Mutating a nanobody against a virulence factor domain

The target is a virulence factor domain-containing protein from Pseudomonadota, or possibly one domain of it. The site spans a helical surface, a short loop and several strands.

Target sequence: MGKLIKVFWRDIPSHIIFKTKSGRFKKQMSPRFAEAIDRAAMRAGKGSSDAYMADWRRDIKNIKVDDPESIVDREIEILETLFSDDILEKTVKAKGLKDK

Starting nanobody (VHH, 118 residues): EVQLQASGGGLVQPGGSLRLSCAASGIIVSENAMSWYRQAPGKQREVVATIKPRGYTWYQDSVEGRFTISRDMAKNTVYLQMNSLKPEDTAVYFCNAFVVGEELIQYWGQGTQVTVSS

Structure prediction before any mutation:
Amino acid sequence: MGKLIKVFWRDIPSHIIFKTKSGRFKKQMSPRFAEAIDRAAMRAGKGSSDAYMADWRRDIKNIKVDDPESIVDREIEILETLFSDDILEKTVKAKGLKDK
Amino acid sequence: EVQLQASGGGLVQPGGSLRLSCAASGIIVSENAMSWYRQAPGKQREVVATIKPRGYTWYQDSVEGRFTISRDMAKNTVYLQMNSLKPEDTAVYFCNAFVVGEELIQYWGQGTQVTVSS
């Protein structure tokens, strides 16, 4: 049993972490996501540290996995696929918010 | 253990310049949002400048064009170059790091005094 943690700025993913009592595995999304977050924050008027910090969030789920390192890689691949360059650019232009 | 060591404050005349330094240990300055805050007597602490991990910068309106935030990756140090200083810039200046990971954590350095007076 462990915690799967997805870290976002608004709706843009940044980090995936899997934490157990015995350890953690952490990976960042590809560099285009960090670039997107910074661009979206500037577009949203959230360039200052205070405003920028306020919109970071964590999504936490408790799960059981056989291979903790594999789950982080799989979750990154899922999000990389969901956020095509086109979708990520639209999200940036929407100030980090997904269209519903 | 994360530590932020701010230095470079002092007494200067109006129109003068100072450069503040923030040496970081326990974090990498290029991987985290780094900021300078200031607090004048009787006022709330306020953010003055921010540099984000990808290098995008933000400045408070009252200092834009006069102050520049920058980083030296080799020294793991953040700077605030302050030009055309005004009496209104008199404050204690603090270095801040915002670290994104399993938790969302701010780290603060000790302040360095900047005094702008005739």

Every structure here is predicted, and every effect on binding is a computed judgment of the modelled interface, with nothing measured. Numbering runs sequentially along each chain and follows no antibody scheme. Each mutant is built on the best design so far, called the parent.

Mutant 1 is S35T with K52A. Binder S35, in CDR1, hydrogen bonds to target S49. Binder K52, in CDR2, lies against target D38, M42 and Y52 and bonds to the G47 backbone. The predicted affinity shows a steep decline from the parent. T35 touches target S49 without the hydrogen bond, and A52 reaches only target D38. Either the missing bond or the vacated space could be responsible.

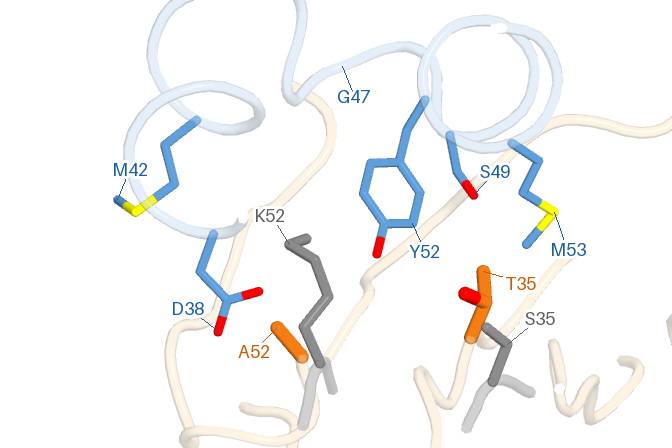
K52A and S35T, with old side chains in gray, new ones in orange and target residues, including D38, M42, S49 and Y52, in blue. Only one of the repeated predictions is pictured each time, with dashes for its possible hydrogen bonds; the discussion ignores those that don't recur across predictions.

Mutant 2 is A33L with W58N. Binder A33, in CDR1, touches target Y52, and binder W58, in CDR2, covers the target loop at G47 and S48. Computed against the parent, the outcome is positive for binding. L33 extends to target M53, N58 keeps target G47, and binder R54 gains a salt bridge to target D38, although binder T50 loses its bond to target S49. Added packing or less bulk over the loop may help. Both swaps carry forward.

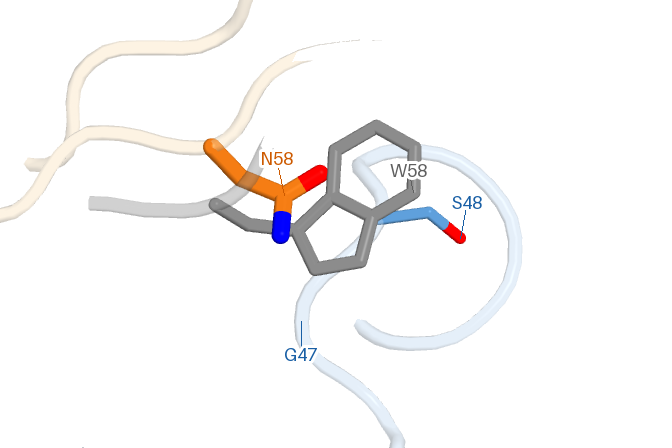
W58N beside target G47 and S48.

Mutant 3 is K52L with R54M, both in CDR2. Each old residue forms a salt bridge with target D38, with K52 also touching target Y52 and R54 touching target A34 and E35. Predicted affinity turns out higher. L52 fits against target D38, M42, G47 and Y52, while M54 lies along target A34, E35 and D38 and bonds to D38 through its own backbone. Despite its acidic residues, this helix seems well served by nonpolar packing, perhaps because exposed salt bridges gain little over contact with water. This mutant becomes the parent.

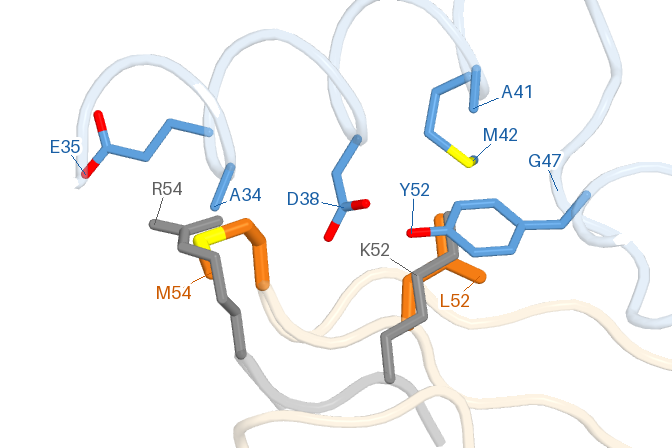
K52L and R54M with target A34, E35, D38, M42 and Y52.

Mutant 4 combines the reversion L33A with E102D and L104F in CDR3. L33 touches target S49 and Y52, E102 forms salt bridges with target K19 and R24, and L104 rests on target W56 and R58. Following these swaps, predicted binding is enhanced. A33 still meets target Y52, D102 keeps both bridges and touches target I17, and F104 spreads over target V7, W56, R57 and R58. The ring's broader coverage of the strands is a plausible cause, though no swap is tested alone. All three enter the parent.

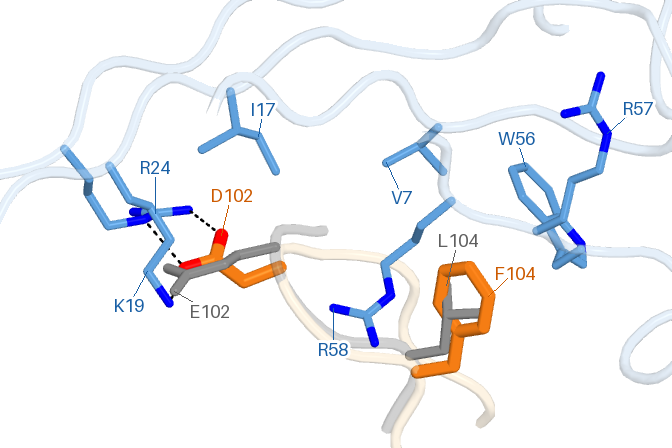
E102D and L104F with target V7, I17, K19, R24 and W56.

Mutant 5 is L52R, N58V and F98W. L52 contacts target D38, M42 and Y52, N58 sits on the target loop, and F98, in CDR3, lies against target Y52, M53 and W56. The affinity prediction is a large drop from the parent. R52 makes a salt bridge to target D38 and V58 adds target M42, but W98 retains only target M53. The new contacts apparently cannot make up for the lost aromatic packing.

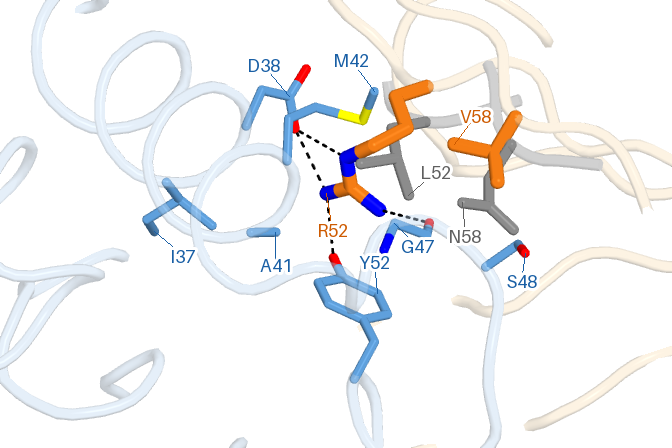
L52R and N58V with target D38, M42, G47, S48 and Y52.

Mutant 6 is T50A with L52F. Binder T50, in CDR2, touches target S48 and bonds to the S49 backbone, while L52 sits among target D38, M42 and Y52. Set against the parent, the computed outcome is strongly negative. A50 hardly reaches the loop, F52 trades target D38 for G47, and binder framework residue Y37 loses its bond to target S49. A looser hold on S49 is a likely cost, and the ring may also fit poorly.

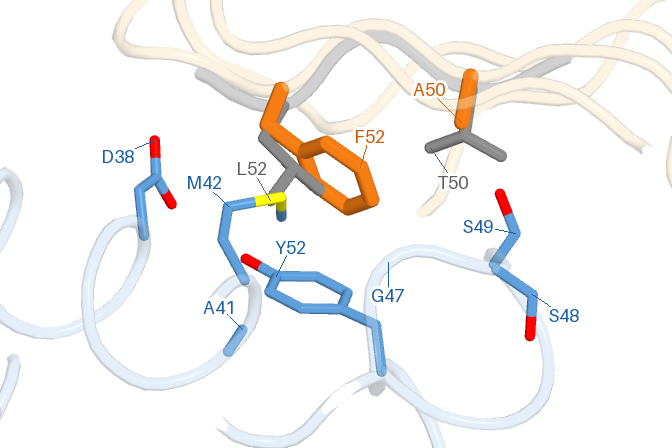
L52F and T50A with target D38, M42, G47, S49 and Y52.

Mutant 7 is S35V, T50S and P53I. Binder S35 and T50 both hydrogen bond to target S49, while binder P53, in CDR2, only grazes target D38 and Y52. Modelled affinity comes out lower. V35 touches target S49 but has no hydroxyl to offer it, and S50 bonds to the target G47 backbone instead. I53 adds a backbone bond to target D38, which seems too little to replace the bonds to S49.

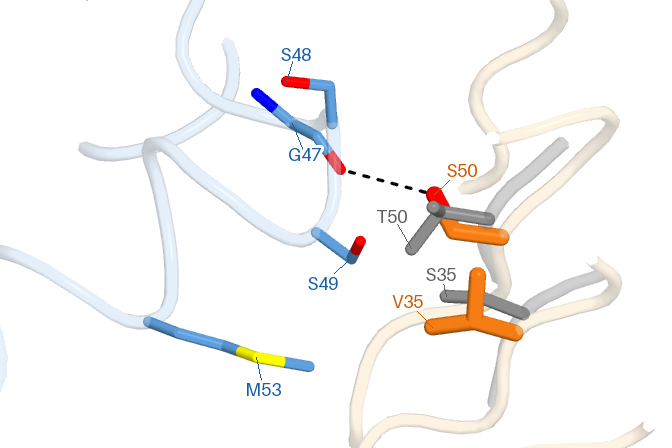
T50S and S35V with target G47, S48, S49 and M53.

Mutant 8 is S35P with L52I, changing a hydrogen bond partner of target S49 and the leucine that meets target D38, M42 and Y52. After these swaps, predicted binding is greatly reduced. P35 touches target S49 without bonding, I52 misses target M42, and binder Y56 loses its bond to target E35. Proline may disturb the binder's strand, and isoleucine, branching nearer the backbone, may fill the space less well than leucine.

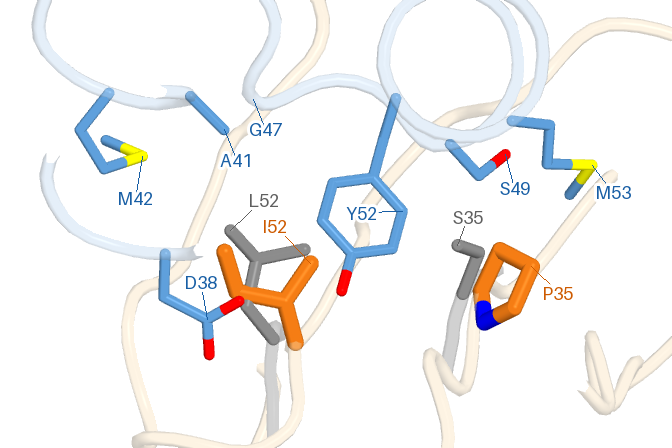
L52I and S35P with target D38, M42, S49 and Y52.

Mutant 9 is T57K in CDR2 with G101W in CDR3. Binder T57 just brushes target M42, and G101 has only faint contact with target V7, H15, I17 and K26. Predicted affinity shows no real departure from the parent. K57 stays at the margin, while W101 leans on target R24 and K26 and makes a backbone bond to target H15. The contacts do not explain why this brings no gain. The parent stays as it is.

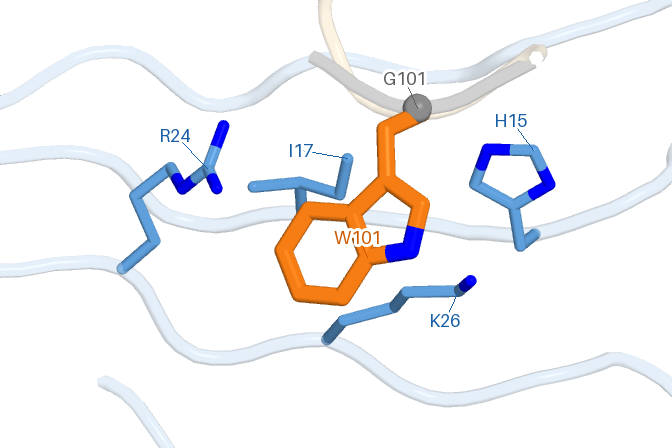
G101W with target H15, I17, R24 and K26.

Mutant 10 is V100Y with D102W, both in CDR3. V100 contacts target H15 and W56, and D102 pairs with target K19 and R24. The computed comparison with the parent is negative for binding. Y100 keeps both neighbors and adds a backbone bond to target H15. W102 lies against target I17, K19 and R24 but cannot form salt bridges, which suggests that this basic patch prefers an opposite charge to extra surface.

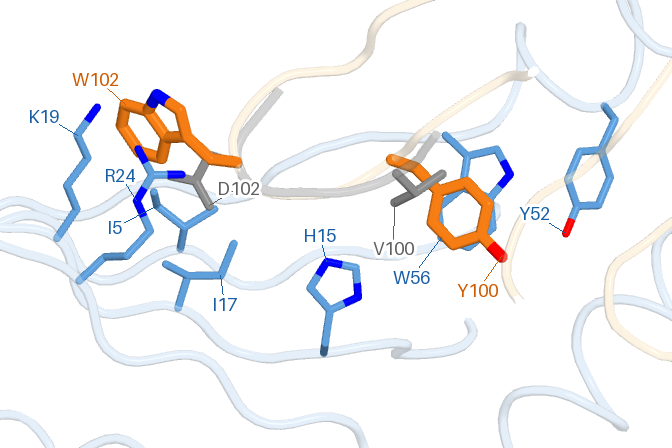
D102W and V100Y with target H15, I17, K19, R24 and W56.

Mutant 11 is L52V, G101A and D102N. L52 touches target D38, M42 and Y52, G101 skims the target strands, and D102 bridges to target K19 and R24 while its backbone bonds to target R58. Expected affinity ends up far lower. V52 keeps the same partners and A101 remains peripheral, but N102 loses both bridges and the backbone bond. Binder E103 picks up target K19, evidently without rescuing the design. Asparagine is close to aspartate in shape, so the lost charge is the leading suspect.

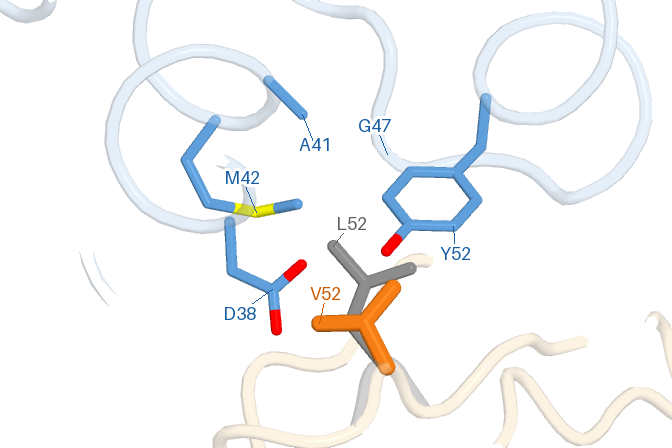
L52V with target D38, A41, M42, G47 and Y52.

Mutant 12 is L52R with F98L. Both old residues touch target Y52, with L52 also on target D38 and M42, and F98 on target M53 and W56. With these swaps, modelled binding is sharply reduced. R52 bridges to target D38 but leaves M42, L98 holds only target M53, and binder S35 loses its bond to target S49. As in mutant 5, a salt bridge seems a poor trade for aromatic packing, though arginine is never tried with F98 intact.

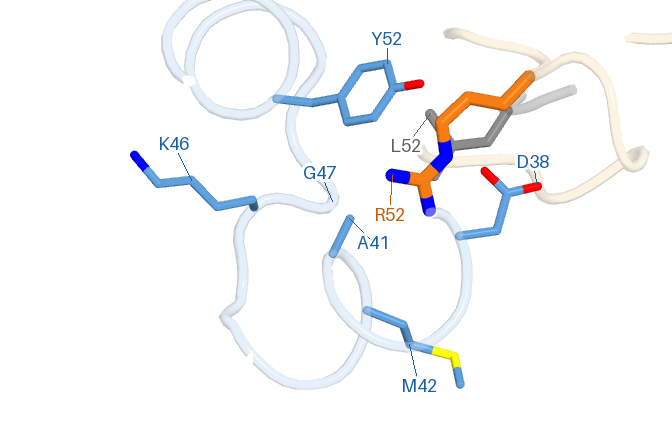
L52R with target D38, M42, G47 and Y52.

Mutant 13 is Y56N with F98M. Binder Y56, in CDR2, bonds to target E35 and lies across E35, D38, R39 and M42, while F98 meets target Y52, M53 and W56. The affinity prediction is a major decline from the parent. N56 reaches only target M42, and M98 loses target Y52. Both rings probably supply broad surfaces that these replacements cannot match.

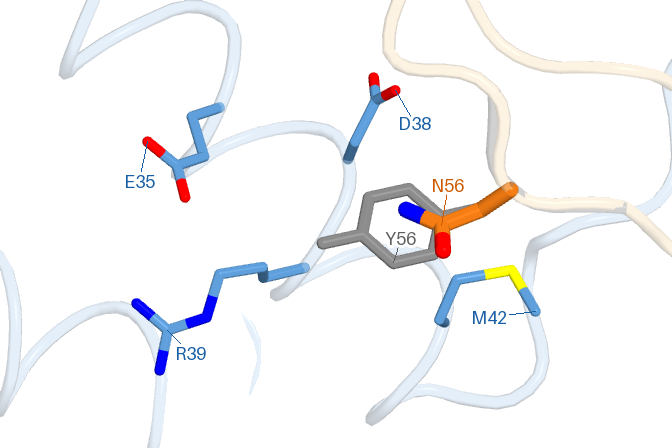
Y56N with target E35, D38, R39 and M42.

Mutant 14 is T57Q, N58I and E103Q. N58 rests on target G47 and S48, whereas T57 and CDR3 residue E103 scarcely reach target M42 and R58, respectively. Computed against the parent, the result is unfavorable. Both glutamines stay peripheral, and I58 shifts from target S48 to M42. Binder Y37 loses its hold on target S49, and binder T50 slips off target S48, so the cost may lie in a disturbed fit around the loop.

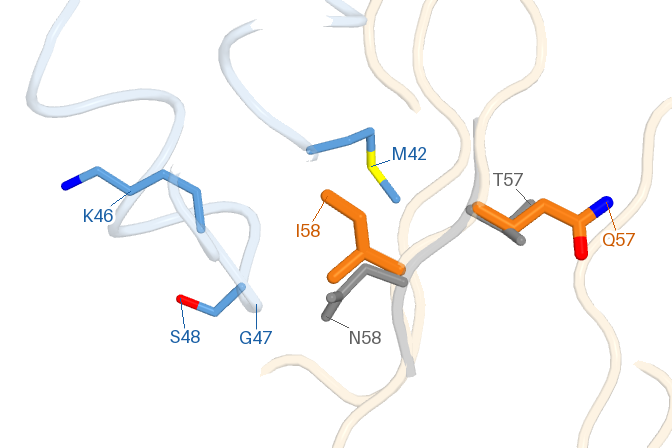
N58I and T57Q with target M42, K46, G47 and S48.

Mutant 15 is Y56D, T57Y and Q106Y. Binder Y56 covers the target helix from E35 to M42, T57 grazes target M42, and Q106, in CDR3, touches target M53. Predicted affinity turns out much lower. The new tyrosines have the same contacts as the residues they replace, but D56 keeps only its packing on target M42 and brings a negative charge near target D38. Lost packing and repulsion probably add together.

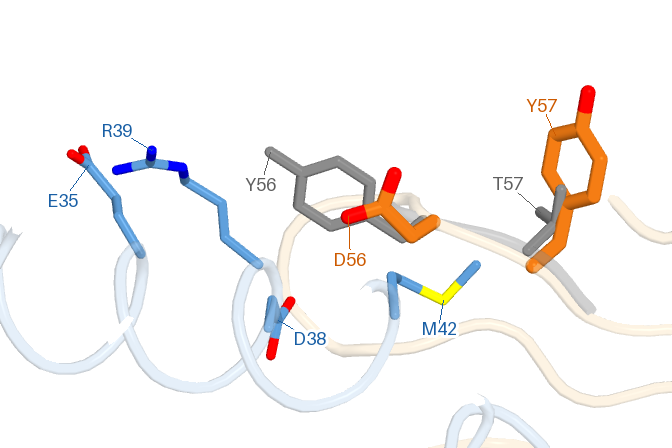
Y56D and T57Y with target E35, D38, R39 and M42.

Mutant 16 is P53W with E103Y. Both old residues lie at the edge of the interface, P53 near target D38 and Y52, and E103 near target R58. Following the swaps, computed binding is reduced. W53 gains target A34 and a backbone bond to target D38, Y103 settles on target R58, and binder V100 loses target H15. These contacts give no clear explanation. Mutant 7 also removes this proline and also declines, so its rigidity may help shape CDR2.

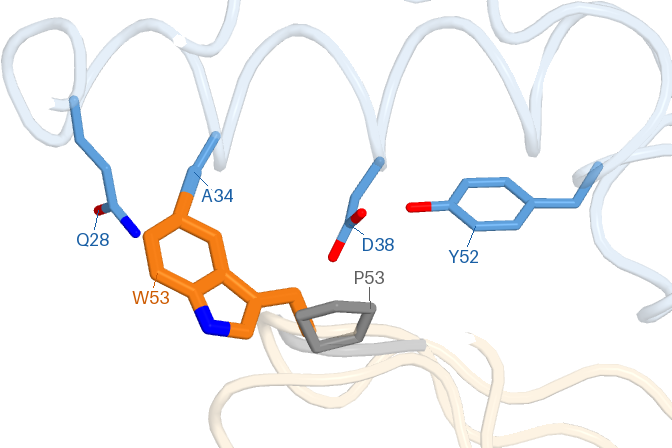
P53W with target Q28, A34, D38 and Y52.

Mutant 17 is N58F, D102Q and Q106Y. N58 sits on target G47 and S48, D102 pairs with target K19 and R24, and Q106 touches target M53. Predicted affinity registers a decline from the parent. F58 moves to target A41 and M42, Q102 touches target K19 but forms neither salt bridge, and Y106 stays on target M53. Binder S35 and Y37 lose their bonds to target S49, although binder T50 gains one. The missing charge and the rearrangement around S49 could both contribute.

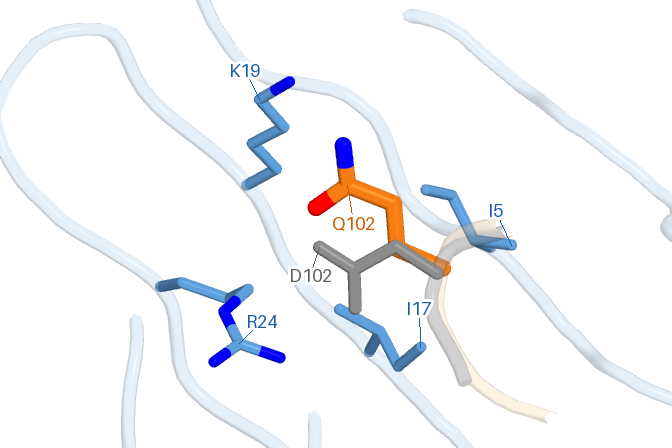
D102Q with target I5, I17, K19 and R24.

Mutant 18 is F98T with F104I. Both rings contact target W56, with F98 also on target Y52 and M53, and F104 on target V7, R57 and R58. Relative to the parent, the computed outcome is heavily negative. T98 keeps only target M53, while I104 gains target M53 but gives up V7 and R57. The smaller, branched side chains likely leave the surface around target W56 poorly covered.

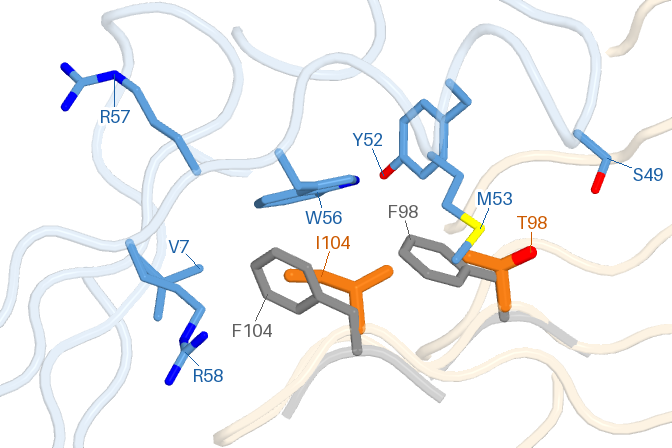
F104I and F98T with target V7, Y52, M53, W56 and R57.

Mutant 19 is A33V, N58L and V100S. A33 touches target Y52, N58 touches target G47 and S48, and V100 touches target H15 and W56. Modelled affinity comes out far lower. V33 keeps target Y52, L58 leaves the loop contacts behind, and S100 stays on target W56 while exchanging packing on target H15 for a backbone bond. Binder S35, Y37 and T50 each lose a contact with target S48 or S49. A loosened loop and a polar side chain beside target W56 are both plausible causes.

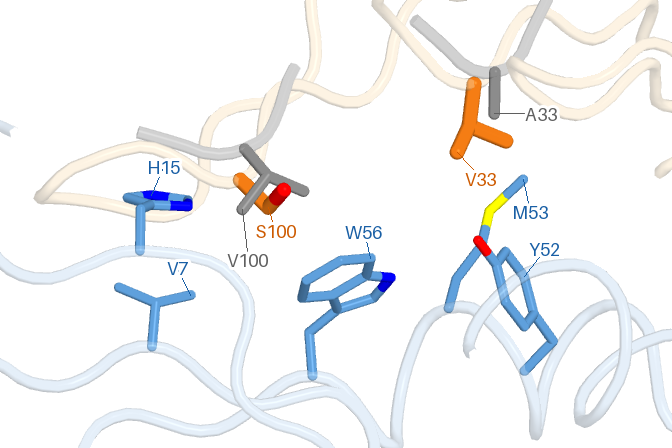
V100S and A33V with target V7, H15, Y52, M53 and W56.

The best design overall is mutant 4, which has a confidently modelled interface and is predicted to bind far better than the start. It carries K52L, R54M, W58N, E102D and L104F, with binder position 33 back at alanine.

Final sequence: EVQLQASGGGLVQPGGSLRLSCAASGIIVSENAMSWYRQAPGKQREVVATILPMGYTNYQDSVEGRFTISRDMAKNTVYLQMNSLKPEDTAVYFCNAFVVGDEFIQYWGQGTQVTVSS

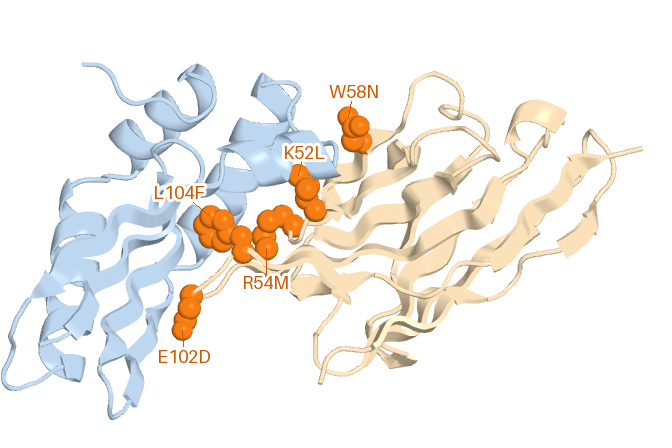
The whole final complex, with the target in pale blue, the binder in pale orange and side chains that differ from the start as orange spheres.

The predictions favor a binder that holds several patches at once, though swaps always come in groups here, so each position's role is an inference. Along the target helix from A34 to M42, they favor uncharged packing from binder L52, M54 and Y56. Salt bridges to target D38 appear dispensable, and an acid at binder 56 is best avoided. Around target S49, they favor the hydroxyls of binder S35, Y37 and T50, with a modest polar residue such as asparagine at binder 58. Every mutant that puts a hydrophobic residue in place of that asparagine fares worse.

Around target Y52, M53 and W56, the predictions favor phenylalanine at binder 98 and 104, supported by V100. At binder 98, larger and smaller replacements alike lose target Y52. Facing target K19 and R24, they favor an acid at binder 102 over an amide or an aromatic ring. Extra bulk at the peripheral binder positions 53, 57, 101 and 103 brings no predicted gain, even where it adds contacts.